User: The target is a nuclear transport factor 2 family protein from Pseudomonadota: MSLSQIVRGIYEAFGRRDVGHILGRLAPDVRWEQPAQSVDAPWLASRTGRAAVGEFFASLGALDFRQFQVTAVIEGGNIVIALVDVEFVVKANGRTVVDQDEVHIWRFDDAGLVTQFRHRLDTHKHALAVA

The starting design is a 93-residue minibinder: QESKLLKEIREYLSEDLSDEEYPLLIALAIIYGENVKSEPRKIIWKSVFEIIEEYSSSEIDKEEIEFLSYEEKKERYKKYFKENGIKVTLNRN

Predicted structure:
């Protein structure tokens, strides 16, 4: 199974809300990293370890996803980069975020577990939604 | 000199990619340029193609590159990716 297939499996599990599958793909001390801090939203907080990443997925309950579309997957060495189009509504205030071409960077160890996930997004759009 | 697009992508990725992982940066720039809905797509492709030809070969005449069709440029990109162990999958539908 290629690293690209592992990442697509994670996204498929996300679509069916199978958080257990996703956490099972992570190294125990995984680094779950968000862009430089400029926004106080729980889904934008960086986290370390499987349990803390579980809290990230729980925080997505505040969002009503309208689109999550993987448009490209790029694999080289032990890195997978995905481009994703995202649209969601923040339930608390009804504001919409449309963020096209978000960059997801997945780094793997030799055992095929995710050691680092980096989320690159337009922090200004997200800040506007939570203000 | 890097294009503005490549510089922006590089800044997003700077902490994660070493020089040996540079082909991933180029692949991301090409795919990002294809997915960007802004008008200057041709400018992005020209800049990325020039960078690829600079890094993959010093023997290609840059004036000859401008005579290549879009499809010929894409085939050179695919060859570059294969030679550098880069696998690209597009989900266009």
């Amino acid at each position: 199974m290629s690293l690209s297939q592992i990442v697509r499996g994670i996204y498929e599990a996300f679509g069916r809300r199978d958080v257990g599958h996703i956490l099972g793909r992570l190294a125990p001390d995984v680094r779950w990293e968000q862009p430089a801090q400029s926004v106080d939203a729980p889904w934008l907080a960086s986290r370390t370890g499987r349990a803390a990443v579980g809290e990230f997925f729980a925080s997505l309950g505040a969002l009503d996803f309208r689109q999550f579309q993987v448009t490209a997957v790029i694999e080289g060495g032990n890195i997978v980069i995905a481009l994703v189009d995202v649209e969601f509504v923040v339930k608390a205030n009804g504001r919409t975020v449309v963020d096209q071409d978000e960059v997801h960077i997945w780094r793997f160890d030799d055992a095929g577990l995710v050691t680092q996930f980096r989320h690159r997004l337009d922090t200004h759009k997200h800040a506007l939604a939570v203000a | 000199q890097e294009s503005k697009l490549l510089k922006e992508i590089r800044e997003y990725l700077s902490e994660d990619l070493s020089d040996e992982e540079y082909p991933l940066l180029i692949a991301l720039a090409i795919i990002y340029g294809e997915n960007v809905k802004s008008e200057p797509r041709k400018i992005i492709w020209k800049s990325v193609f020039e960078i690829i030809e600079e890094y993959s070969s010093s023997e290609i005449d840059k004036e000859e590159i401008e005579f290549l069709s879009y499809e010929e440029k894409k085939e050179r990109y695919k060859k570059y990716f294969k030679e550098n162990g880069i696998k690209v999958t597009l989900n266009r539908n």

Where do they meet?

Expert: Mostly on the target's strands, where hydrophobic I74, I79, I81 and L83 lie near charged D101, R107, R118 and R120. The binder sets helices against this surface and pairs a strand with the target's T71 to E75. All structures and binding effects here are computed, and none of these binders has been made or tested.

User: Is the binder with K37N+T89E predicted to be stronger?

Expert: No, it is predicted to bind about as well, so neither edit is kept. Strand residue E89 retains the backbone hydrogen bond to target V73 and adds a salt bridge to target R8. Loop residue 37 loses a faint contact with target Q100. The new bridge brings no net gain in this pairing.

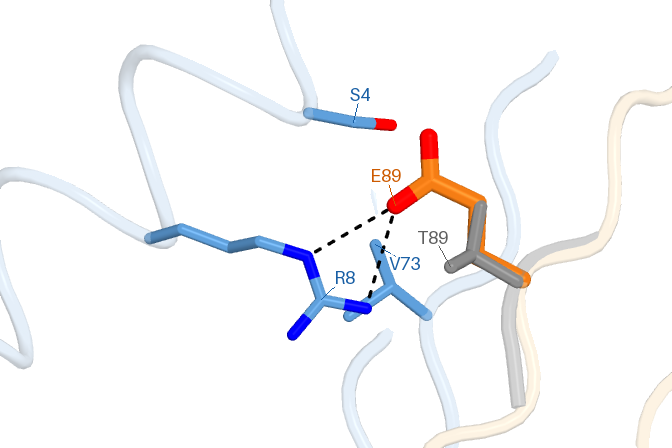
T89E near target S4, R8 and V73, with the old side chain gray, the new one orange and target residues blue. The close-ups each come from a single predicted structure, whose polar contacts are dashed; the text follows the consensus of the predictions, so the two can differ.

User: Would predicted binding suffer with E15D+L28R?

Expert: Yes, it suffers, and the model cannot place the binder reliably. L28, on the second helix, rests against target I74, I81 and L83, a greasy patch that probably rejects arginine's charge. Shortening loop residue E15 may also strain its salt bridge to target R118.

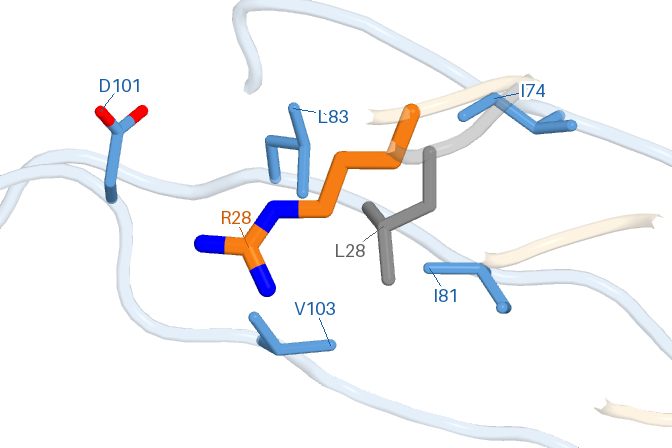
L28R with target I74, I81, L83, D101 and V103.

User: Is L24N+L28Y+K87R expected to be stronger or weaker than the parent sequence?

Expert: Much weaker in the prediction, with no trustworthy arrangement of the complex. Asparagine puts a polar group where L24 meets target G76 and I79, and tyrosine may crowd L28's site. K87 bonds to target E75 through its backbone, which arginine could also do, so the leucine edits are the likelier culprits.

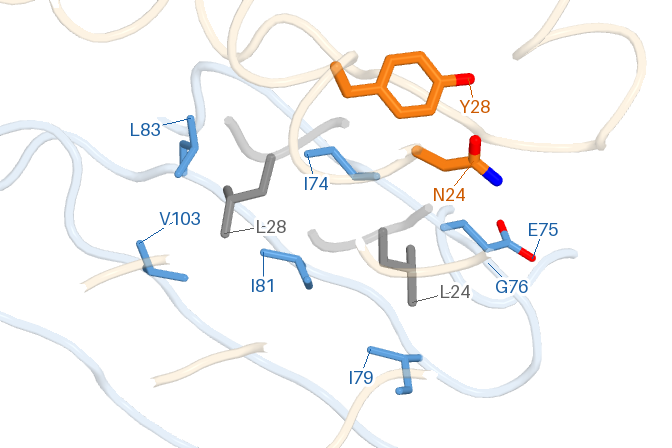
L28Y and L24N, laid onto the parent's pose, with target I74, E75, G76, I79, I81, L83 and V103.

User: True or false: S56P+V88I would boost predicted affinity.

Expert: True, predicted affinity goes up, and this becomes the parent sequence. Strand residue 88 still contacts target I74, now with an extra methyl group, while loop residue 56 stays off the interface. The binder shifts: L24 and L25 reach target I81, and Y32 reaches target T71, while L28 leaves target I81 and I31 leaves target I74. Fuller packing or a stiffer loop could be responsible.

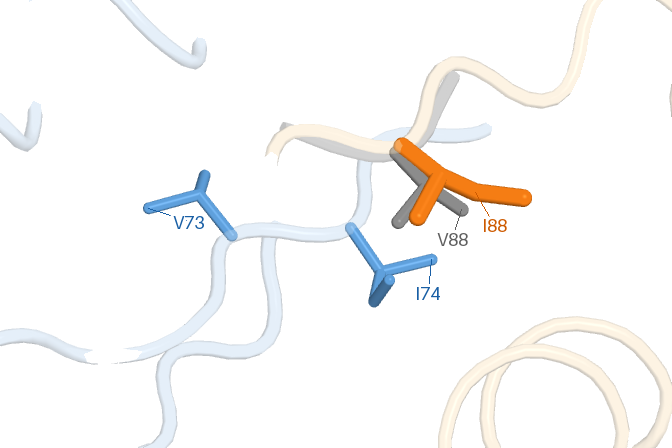
V88I beside target V73 and I74.

User: What does E21R+L24V do to modelled binding?

Expert: It sharply weakens modelled binding and leaves the binder's position uncertain. E21, on the second helix, forms a salt bridge with target R107, so arginine there would face a like charge. Valine may also be too short to span target I74, G76, I79 and I81 as L24 does.

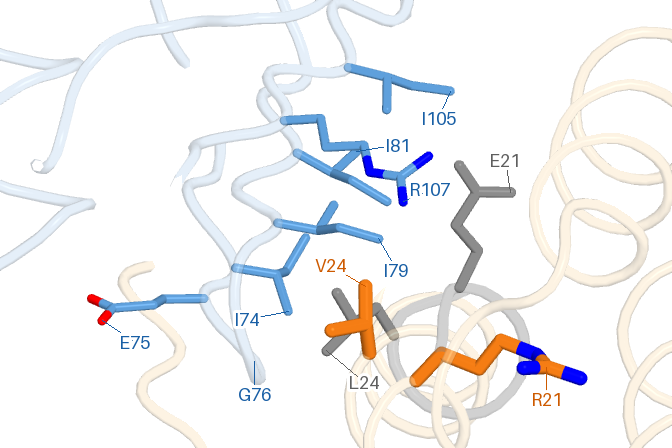
L24V and E21R with target I74, E75, G76, I79, I81, I105 and R107.

User: Should L24F+I86T bind better or worse than the parent sequence?

Expert: Far worse, by prediction, and no dependable complex emerges. Phenylalanine is hydrophobic, but its ring may not fit L24's site by target I74 and I79. Loop residue I86 only grazes target I74 and E75, though threonine could disturb the binder's own packing.

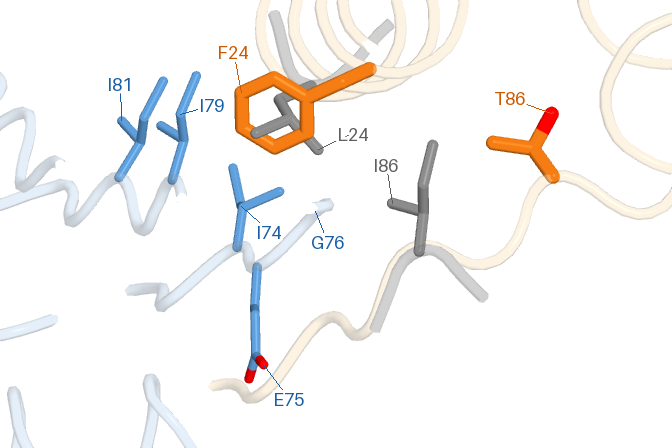
L24F and I86T with target I74, E75, G76, I79 and I81.

User: Is L28R+Y32S a stronger binder in the model?

Expert: No, it is predicted to be much weaker, with no settled placement. Arginine again brings charge to the site by target I74 and L83. Serine, a helical turn along, removes the ring that covers target T71, A72 and L83. Both plausibly erode the hydrophobic contact.

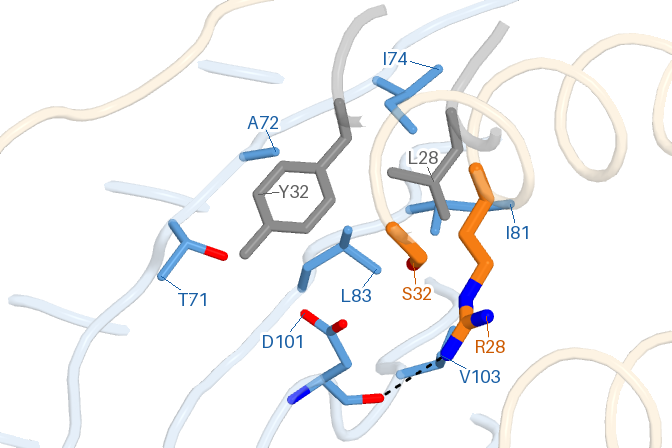
L28R and Y32S with target T71, A72, I74, I81, L83, D101 and V103.

User: If A27V+R41Y were made, would binding be expected to suffer?

Expert: Yes, predicted binding suffers badly, and the docking becomes unreliable. R41, on the third helix, touches target Q100 and forms salt bridges with target D85 and D101, which neutral tyrosine cannot replace. A27, on the second helix, just brushes target I74, and valine might crowd that spot.

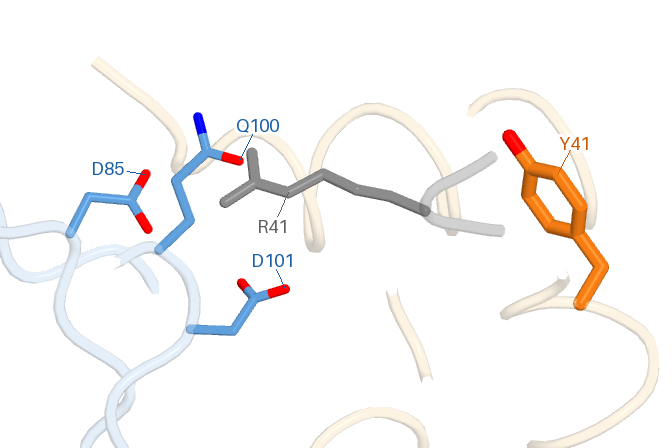
R41Y, laid onto the parent's pose, with target D85, Q100 and D101.

User: Does Y12H+Y32N come out stronger or weaker than the parent sequence?

Expert: It is computed to be far weaker, with no clear binding position. Y12, on the first helix, lies against target I105, R118 and R120 and hydrogen-bonds to that R118. Y32 covers target T71, A72 and L83. Both replacements are smaller and more polar, so they probably cover the nonpolar surfaces less well.

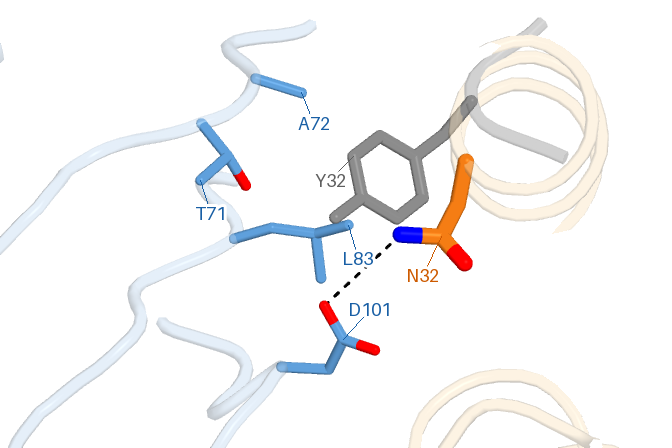
Y32N with target T71, A72, L83 and D101.

User: True or false: L5K+W45Y would raise computed affinity.

Expert: False; computed affinity falls steeply. On the first helix, L5 only skims target D101, whereas K5 gains a salt bridge to target D99 and a hydrogen bond to target Q100's backbone. But W45, on the third helix, contacts target L83 and hydrogen-bonds to target D101, and Y45 makes no lasting contact. That loss may outweigh the new bonds.

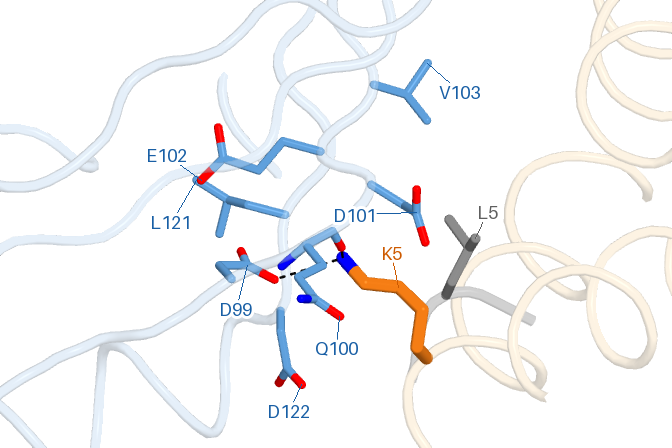
L5K with target D99, Q100, D101, E102, V103, L121 and D122.

User: What is L25F+T89E predicted to do to binding?

Expert: It greatly strengthens predicted binding, and both edits join the parent sequence. On the second helix, F25 keeps leucine's contact with target I81 and extends to target I105. E89 again bridges to target R8, and binder L5 now reaches target L83. Since T89E gave no gain alongside K37N, the ring's wider hydrophobic coverage is the likelier cause, though neither edit appears alone.

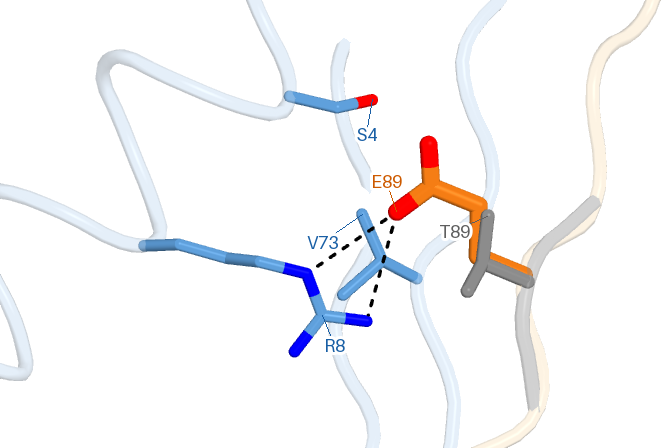
T89E with target S4, R8 and V73.

User: Would L5V+K87L be modelled as binding better or worse than the parent sequence?

Expert: It is modelled as worse. V5 gives up leucine's contacts with target L83 and D101 and touches target R120 instead, while F25 loses target I81. L87 keeps the backbone bond to target E75 and also leans against that residue. The lost hydrophobic contacts may matter more than new ones, such as binder I9's with target V103 and I105.

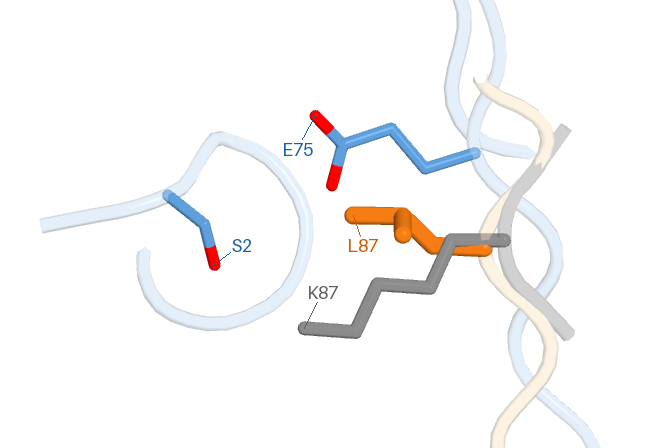
K87L near target S2 and E75.

User: Is Y12I+L90G predicted to be a stronger binder?

Expert: No, it is predicted to be far weaker, and the contacts do not show why. I12 still meets target I105 and R120, and position 90 still only grazes target T71 and A72. Glycine might loosen the binder's strand, or isoleucine's branching might suit the helix poorly.

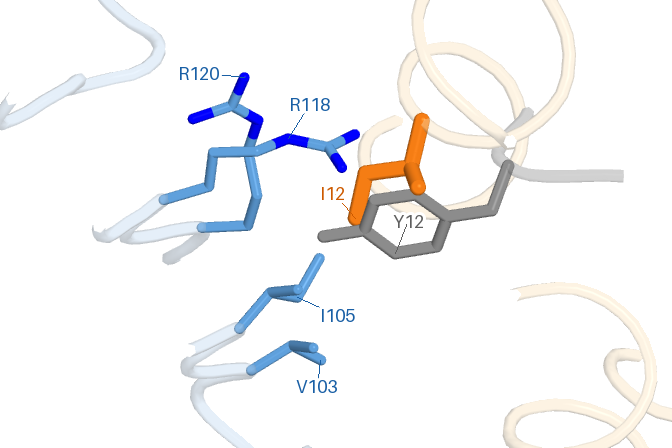
Y12I with target V103, I105, R118 and R120.

User: Would L5I+E11R+I86V hurt predicted binding?

Expert: Yes, predicted binding suffers. On the first helix, E11's salt bridge to target R120 is lost, and the binder shifts, with R11 bridging to target D99 and touching target Q100, L121 and D122. I5 drops leucine's contacts with target L83 and D101, and Y12 leaves target I105 and R120. V86 stays peripheral. The new contacts apparently fail to replace the old.

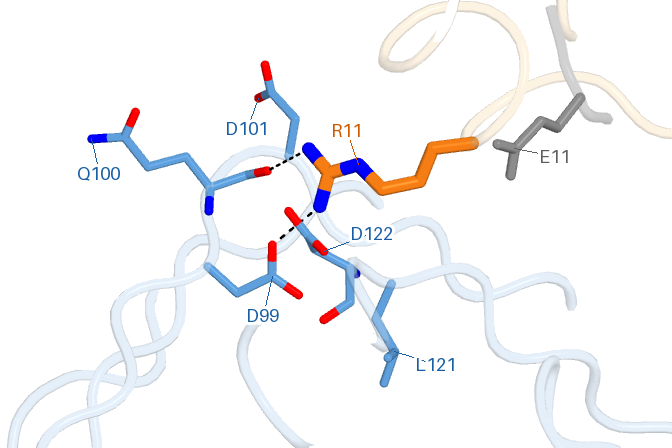
E11R, with the old binder laid onto the new pose, near target D99, Q100, D101, L121 and D122.

User: Is K4H+Y12L+I31V expected to be stronger or weaker than the parent sequence?

Expert: Stronger in the prediction, so all three edits carry forward. On the first helix, H4 keeps lysine's contact with target D122 and adds packing and a hydrogen bond to target L121's backbone. L12 retains target I105 but releases target R120, which gains a salt bridge from binder E8. V31 keeps target I74 and loses target A72. The added polar bonds may explain the gain, but no edit is isolated.

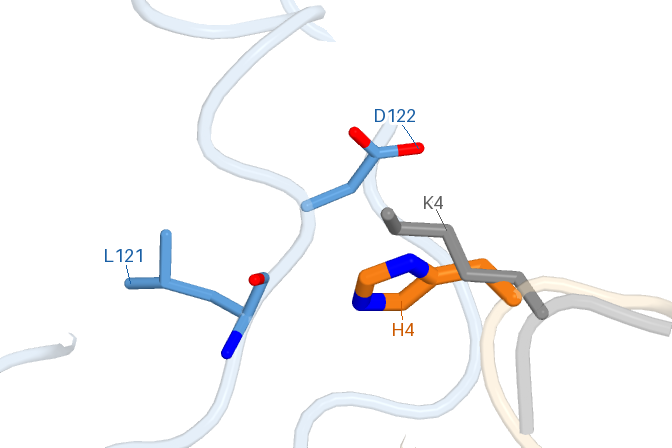
K4H beside target L121 and D122.

User: True or false: L5Q+L28A+L90A would boost modelled affinity.

Expert: False; modelled affinity drops sharply. L28 contacts target I74, I81, L83 and V103, while alanine scarcely reaches the patch, probably leaving a gap. Q5 trades contacts with target L83 and D101 for a hydrogen bond to target Q100's backbone, and H4 loses target L121 and D122. Position 90 remains marginal.

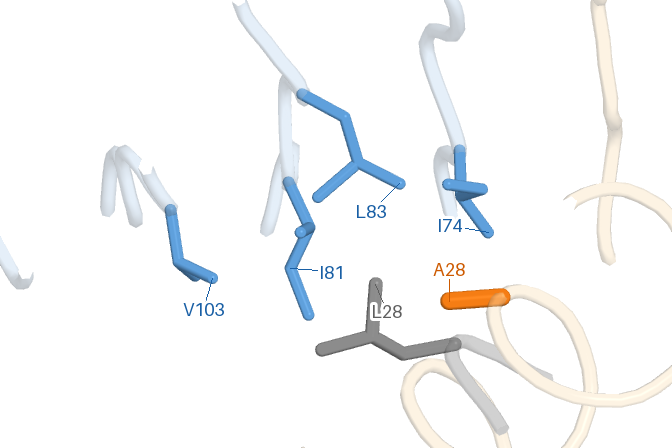
L28A with target I74, I81, L83 and V103.

User: Which design is best overall?

Expert: The one carrying K4H+Y12L+L25F+I31V+S56P+V88I+T89E, which has a confidently modelled interface and is predicted to bind far better than the start: QESHLLKEIRELLSEDLSDEEYPLFIALAIVYGENVKSEPRKIIWKSVFEIIEEYPSSEIDKEEIEFLSYEEKKERYKKYFKENGIKIELNRN

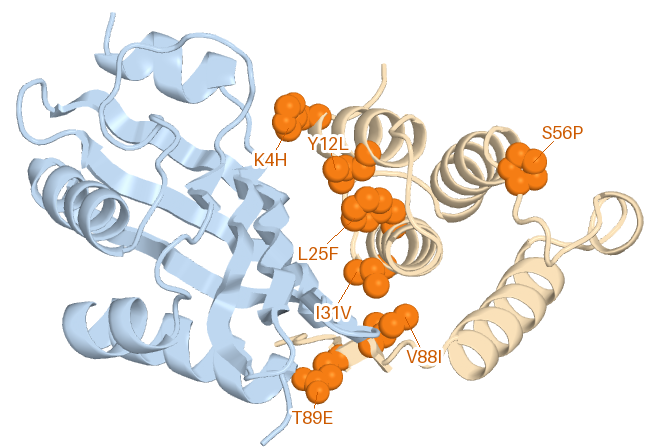
The final complex, target pale blue and binder pale orange, with side chains that differ from the start as orange spheres.

User: What does this target want from a binder?

Expert: The predictions favor hydrophobic cover over the target's I74, I79, I81, L83, V103 and I105. On the binder, that means leucine at 5, 12, 24 and 28, phenylalanine at 25, valine at 31 and isoleucine at 88. Binder residues 87, 89 and 91 pair by their backbones with target E75, V73 and T71.

Around that core, they favor glutamates facing the target's arginines: E8 and E11 to R120, E15 to R118, E20 and E21 to R107, and E89 to R8. Binder H4 adds a hydrogen bond to target L121's backbone.

They disfavor replacing binder L5, L24 or L28, even with other hydrophobic residues, as well as reversing the charge at 11 or 21, shrinking Y32 or L90, and giving up R41 or W45. Because every design combines edits, these preferences at single positions remain inferences.